# Side-chain replacements in a nanobody against a Pseudomonadota response regulatory domain-containing protein

Target sequence: MGQFQLSSPTLVLVVEDDPILMMAMVEFVENAGCEPVEAYTVREAIEILETRTDIRTVFTDLDMRGSTAGMQMAVTIRDRWPPIELVMISSQPWDASQIPARGVVLGKPFDRRRIVAAIRKFAV

Starting nanobody (VHH) sequence: QLQLVESGGGLVQAGGSLRLSCTASGSAFIMGWFRQGPGKEREFVAVILPESGRTYYVDSVKGRFTISRDNAKNTLYLQMNSLKSEDTAVYYCAAMRLFSNQFDYWGKGTRVTVSS

This is the structural model for those sequences.
Amino acid sequence: MGQFQLSSPTLVLVVEDDPILMMAMVEFVENAGCEPVEAYTVREAIEILETRTDIRTVFTDLDMRGSTAGMQMAVTIRDRWPPIELVMISSQPWDASQIPARGVVLGKPFDRRRIVAAIRKFAV
Amino acid sequence: QLQLVESGGGLVQAGGSLRLSCTASGSAFIMGWFRQGPGKEREFVAVILPESGRTYYVDSVKGRFTISRDNAKNTLYLQMNSLKSEDTAVYYCAAMRLFSNQFDYWGKGTRVTVSS
């Protein structure tokens, strides 16, 4: 019962409107050794980021409301909260020039190990 | 090709219990149960992540239904307790590939009838 302080968990904000996919994305975050914070809407994600300063990474599915809208959300978050890194899932190809700095887009073929590795790299 | 075969459906009195099984020919990323009542659209019931055992349920079945999986047998279960007439449906086992955004594999269904 000493005075050990557990290190603060590495928090990853997961943005996903489908609760089944949210459950799966949360598992990827946990497998990366991080603690998930769940947002089911863009508004909820913004509200969390406005009140929390300990989130360094956002993990999101760009296809949840159409790829263009998803990327616009991701860029807005990156610009408003500069230290935040982005891990993005997309079923469509993205040119390297379209990917924002401090971000990665993971596409097909989807691979569990690549996804976990990307989260670990950017969150830790 | 993942194949899913349900069993365990039948006639049961309201308040009773029934256990459904689904044998899979292999592993999937997410597995679950859906149901289609008479004259209704197919609706979500429950899912499980086989690796972690994490589950998610539709509100109308929370506390009454339990989804589980035996990974060694590639078998998915749905334990249904405190059954109501509203639970009358054909129950389908389903599976999803990684980030496919839809369940791609479906069984043929097993019928559950709850009599009052």

Numbering is sequential along each chain and follows no antibody scheme. The target site includes a helical face bearing nonpolar Ile20, Met23, Ala24 and Phe28, bordered by acidic Glu27 and Glu30. Beside it lie the target's Lys108 to Arg112 segment, Ile89, Asp61 and Asp63. All structures and binding effects here are computational predictions that await experimental testing.

Each variant is built on and compared with the current lead, initially the starting nanobody. Only a predicted improvement changes the lead.

## E51G

The E51G variant's predicted binding underperforms the current lead's. Binder Glu51 forms a salt bridge with target Arg112, despite lying near target Glu27. The glycine variant cannot be placed reliably, but loss of that bridge may contribute.

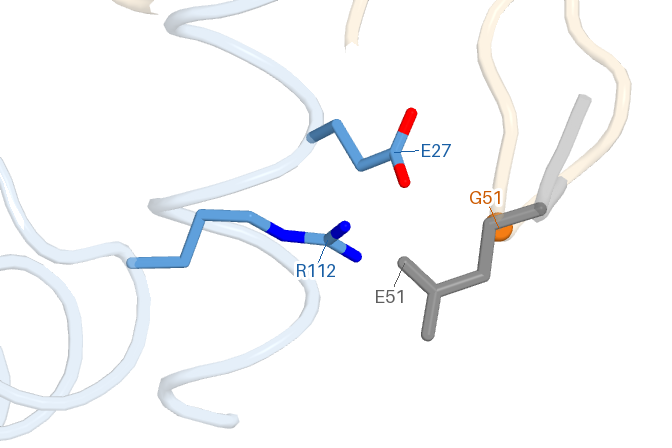
E51G beside target Glu27 and Arg112, with the old side chain gray, the new one orange and target residues blue. Only one of the repeated predictions is pictured each time, with dashes for its possible hydrogen bonds; the description keeps to bonds found in a majority of the models.

## F29I/L49S/S52I/F103R

With F29I/L49S/S52I/F103R, predicted binding weakens sharply. In the lead, binder Phe29 and Leu49 cover the target helix from Met23 to Phe28, Ser52 hydrogen-bonds to target Glu27, and Phe103 grazes target Ile20. The variant has no dependable pose. Lost packing and hydrogen bonding are plausible causes, but the replacements cannot be separated.

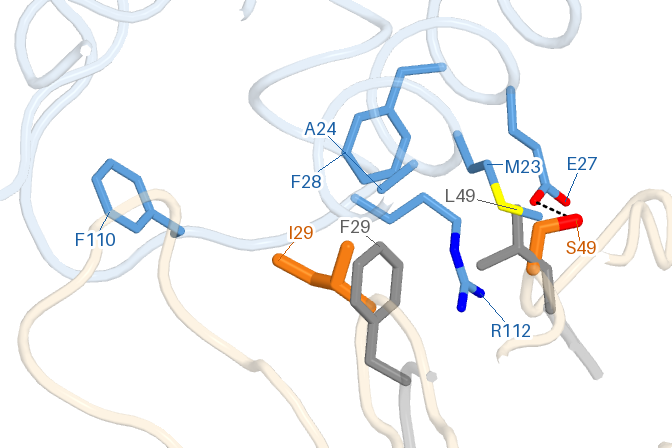
L49S and F29I with target Met23, Ala24, Glu27, Phe28 and Arg112.

## A28W/E51K/L98K/F99I

Think of A28W/E51K/L98K/F99I as roughly neutral for predicted binding. Binder Trp28 makes no lasting contact, Lys51 puts a like charge beside target Arg112, and Lys98 shifts to target Pro109. Binder Ile99 loses packing on target Met25 and Ile89 but gains Leu21 and a backbone hydrogen bond with Phe110, while binder Asn101 bonds to target Lys108. Gains may offset losses.

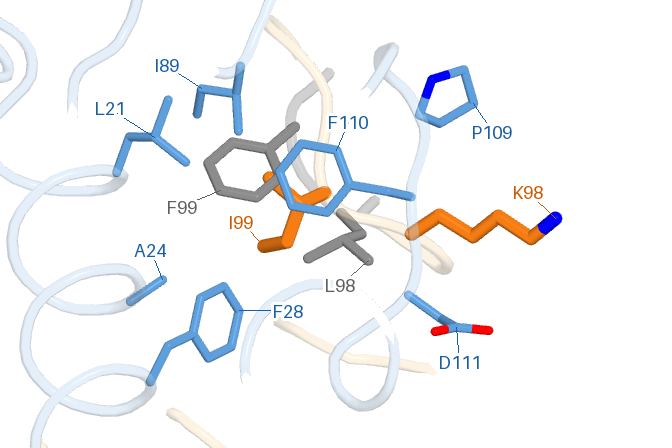
F99I and L98K with target Leu21, Phe28, Pro109 and Phe110.

## R54N

Our model estimates that R54N diminishes binding. Binder Arg54 lies against target Met23 and forms a salt bridge with Glu30. The variant's placement is uncertain, but short, neutral asparagine probably cannot fill both roles.

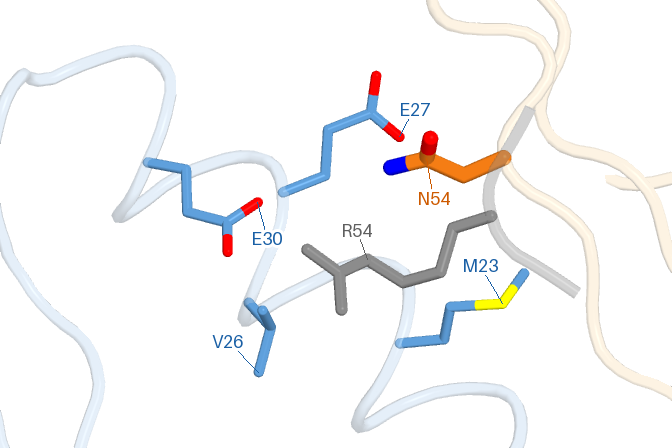
R54N with target Met23, Val26, Glu27 and Glu30.

## L49F

The L49F variant's predicted binding falls far below the current lead's. Binder Leu49 fits against target Met23, Ala24 and Glu27. No reliable pose emerges with phenylalanine, whose rigid ring may be too bulky for this spot.

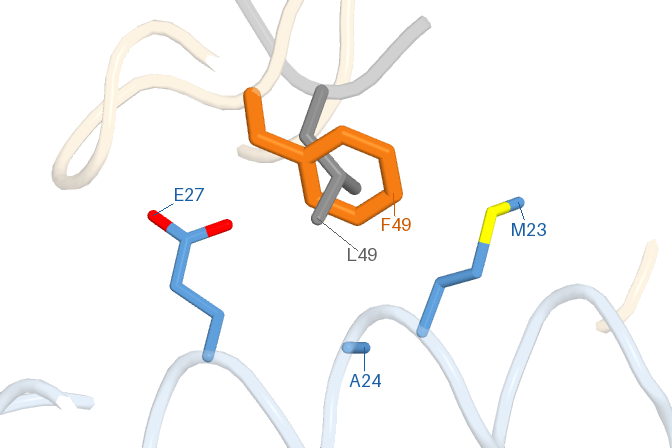
L49F with target Met23, Ala24 and Glu27.

## L98F

With L98F, predicted binding improves, and this variant becomes the current lead. Binder Leu98 rests on target Phe28, Phe110 and Asp111, whereas Phe98 only brushes Phe110. Neighboring binder Phe99 gains target Leu21 and Ala24, although binder Ile30 and Leu49 lose some helix packing. The benefit may be indirect, through reseating of the loop.

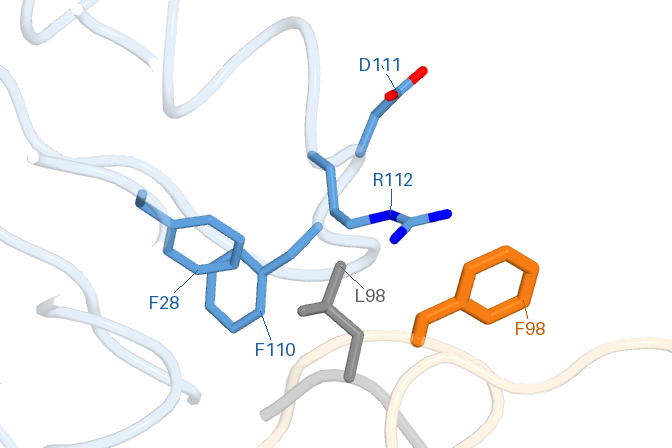
L98F with target Phe28, Phe110, Asp111 and Arg112.

## Q102E

Think of Q102E as a neutral replacement for predicted binding. Binder Gln102 has no stable target contact, and Glu102 only skims target Lys108, apparently too loosely for the opposite charges to matter.

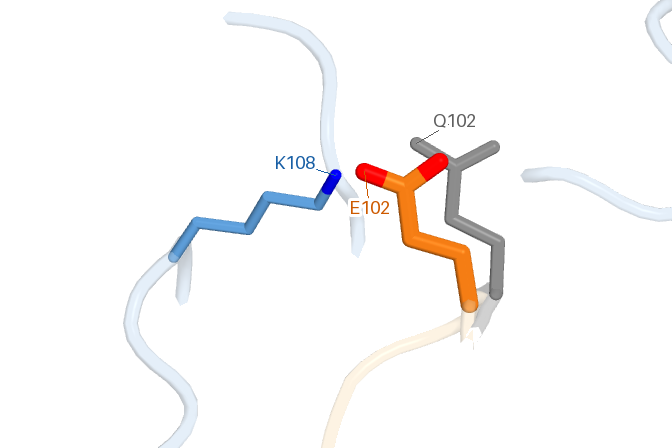
Q102E with target Lys108.

## N101D

Our model estimates that N101D leaves binding essentially unchanged. Binder Asn101 hydrogen-bonds to target Asp63, whereas aspartate sets a like charge beside it. New packing of binder Phe103 on target Ile20 may compensate.

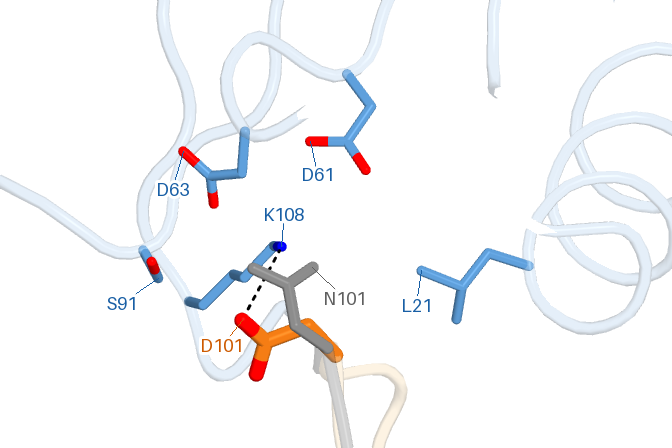
N101D with target Asp61, Asp63, Ser91 and Lys108.

## F29I/F98D/N101S/Q102E

The F29I/F98D/N101S/Q102E variant outperforms the current lead in predicted binding, and all four replacements carry forward. Binder Ile29 touches target Phe28 and Arg112 more lightly than phenylalanine does. Binder Asp98 settles against target Phe110 and Asp111, Ser101 hydrogen-bonds to target Lys108 instead of Asp63, and binder Glu102 has no steady partner. Binder Ile30 and Leu49 regain helix packing. No single replacement can be credited.

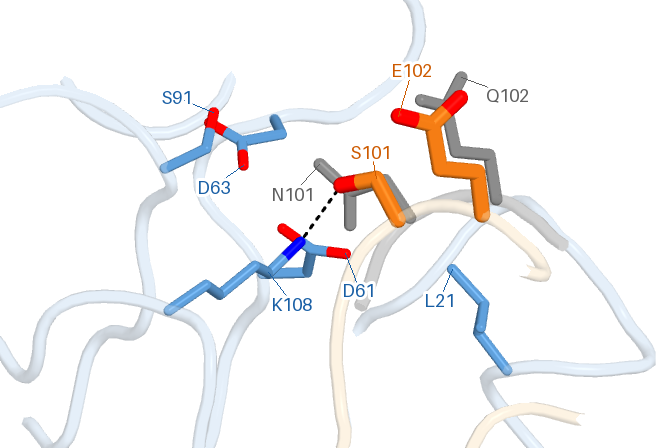
N101S and Q102E with target Asp61, Asp63, Ser91 and Lys108.

## R97T

With R97T, predicted binding weakens. Neither side chain at binder position 97 steadily touches the target, so direct contacts do not explain this. Binder Leu49 loses target Ala24 and binder Met96 loses target Leu21, while binder Ile29 gains target Phe28. Arginine may support the loop's shape.

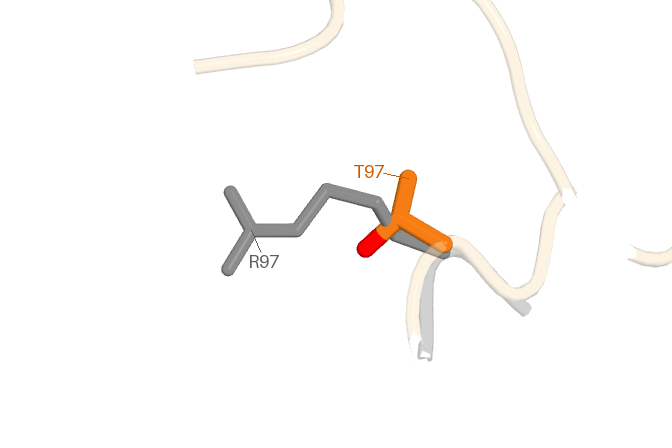
R97T, with no target residue near enough to draw.

## I29V/L49R/E51L/T55W

Think of I29V/L49R/E51L/T55W as a large downgrade to predicted binding. Binder Ile29 and Thr55 make only glancing contacts in the lead, but Leu49 sits on the target helix and Glu51 pairs with target Arg112. The variant yields no trustworthy pose. Both of the latter positions also fare poorly when replaced alone, making them plausible contributors.

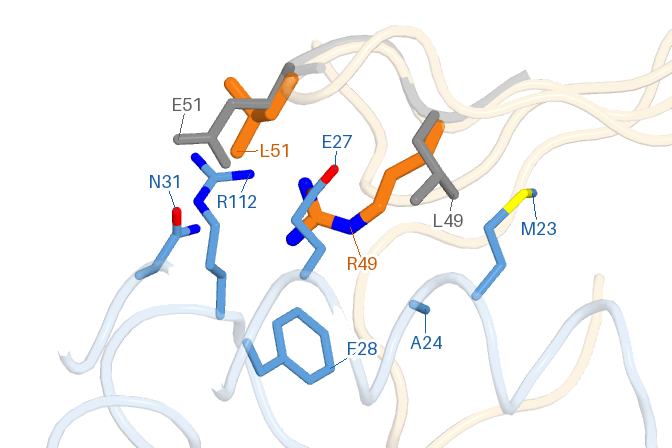
L49R and E51L, overlaid on the earlier design's pose, with target Met23, Ala24, Glu27, Asn31 and Arg112.

## R54W

Our model estimates that R54W greatly diminishes binding. The variant cannot be positioned with confidence. Tryptophan could in principle cover target Met23, but cannot reproduce binder Arg54's salt bridge with target Glu30. Together with R54N, this suggests that the positive charge matters.

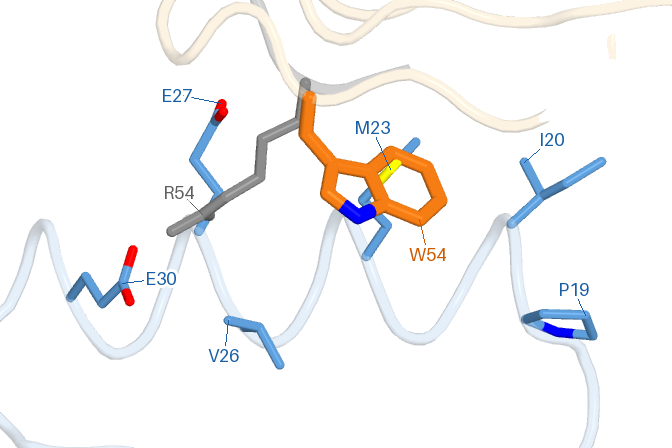
R54W, overlaid on the earlier design's pose, with target Met23, Val26, Glu27 and Glu30.

## D98F

The D98F variant's predicted binding parallels the current lead's, so binder Asp98 stays. Both side chains lie against target Phe110 and Asp111. That such different residues perform alike suggests a tolerant position, and argues against aspartate alone driving the earlier combined gain.

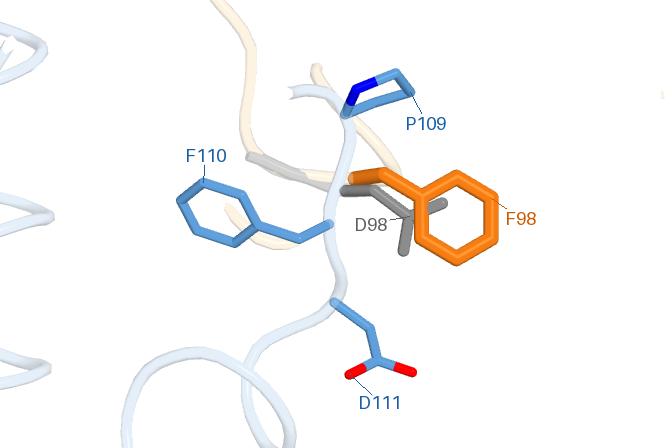
D98F with target Pro109, Phe110 and Asp111.

## F99Y

With F99Y, predicted binding weakens markedly. Binder Phe99 occupies a largely nonpolar pocket lined by target Leu21, Ala24, Met25, Phe28, Ile89 and Lys108. Tyrosine keeps the backbone hydrogen bond with target Phe110 but loses Ala24 and Met25. Its hydroxyl is probably costly to bury and may displace the ring.

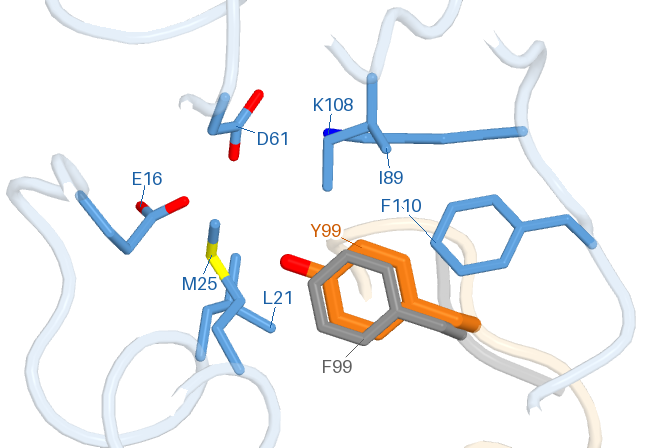
F99Y with target Glu16, Leu21, Met25, Asp61, Ile89 and Phe110.

## S101D

Think of S101D as an upgrade to predicted binding; it becomes the current lead. Binder Ser101's hydrogen bond to target Lys108 gives way to packing and a salt bridge, plus a hydrogen bond to target Ser91. These apparently outweigh repulsion from target Asp61 and Asp63. The earlier, neutral N101D lacks this bridge, so aspartate's value likely depends on the surrounding binder sequence.

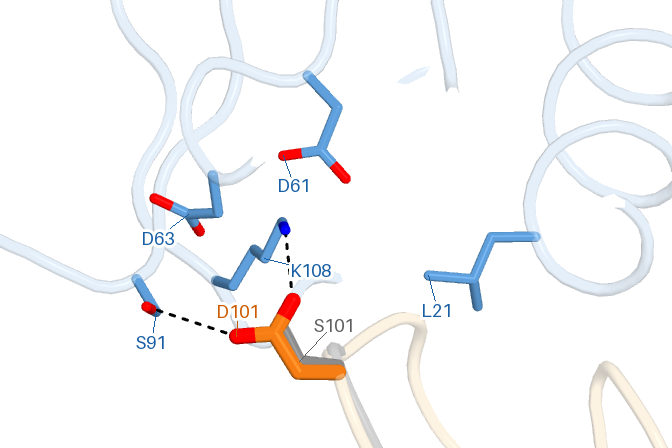
S101D with target Asp61, Asp63, Ser91 and Lys108.

## I29L/L49I/R54W/D101Y

Our model estimates that I29L/L49I/R54W/D101Y strongly diminishes binding. Binder Leu29 keeps target Phe28, Ile49 loses target Ala24, and Trp54 retains target Met23 without the Glu30 salt bridge. Binder Tyr101 trades its bridge to target Lys108 for broad packing and hydrogen bonds to target Asp61 and the Ile89 and Ser90 backbone. Because R54W alone is very damaging in an earlier lead, tyrosine's own effect remains unresolved.

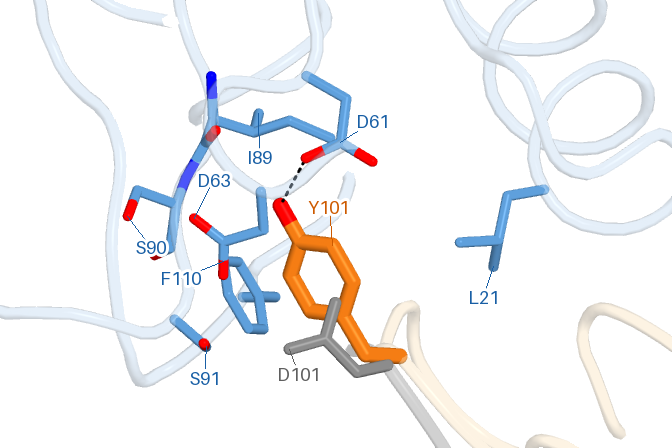
D101Y with target Leu21, Asp61, Asp63, Ile89, Ser90, Ser91 and Phe110.

## Final design

The best design is F29I/L98D/N101D/Q102E relative to the start. Its predicted binding is far better than the starting nanobody's, and its interface is confidently modelled.

Final sequence: QLQLVESGGGLVQAGGSLRLSCTASGSAIIMGWFRQGPGKEREFVAVILPESGRTYYVDSVKGRFTISRDNAKNTLYLQMNSLKSEDTAVYYCAAMRDFSDEFDYWGKGTRVTVSS

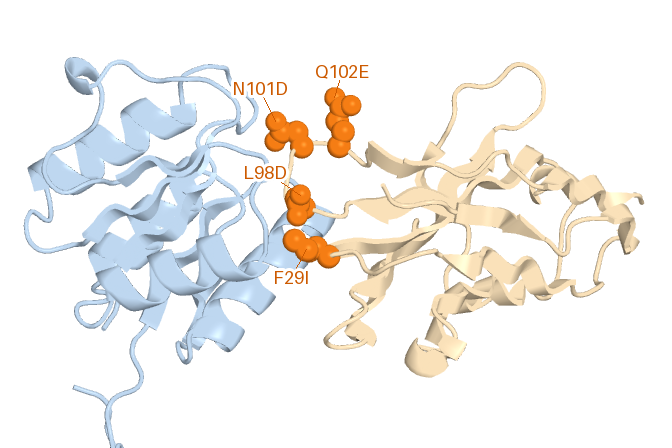
The final complex, with the target pale blue, the binder pale orange and side chains that differ from the start as orange spheres.

## What the predictions favor

The predictions favor a closely fitted nonpolar center. Binder Phe99 fills the pocket around target Leu21, Met25, Phe28 and Ile89, while its backbone bonds to target Phe110. Binder Leu49 fits over target Met23 and Ala24, and binder Ile30, Phe44, Val47 and Tyr56 surround target Ile20.

Around that center, they favor complementary polar groups: binder Arg54 for target Glu30, binder Ser52 for target Glu27, and binder Asp101 where it can reach target Lys108. Binder Glu51, beside target Arg112, is preferred to glycine, although lysine is tolerated in one combination. Binder position 98 accepts either aspartate or phenylalanine, and Arg97 is worth keeping despite lacking a steady contact.

The changes to avoid are a hydroxyl on the ring at binder position 99, extra bulk at 49 and loss of the positive charge at 54.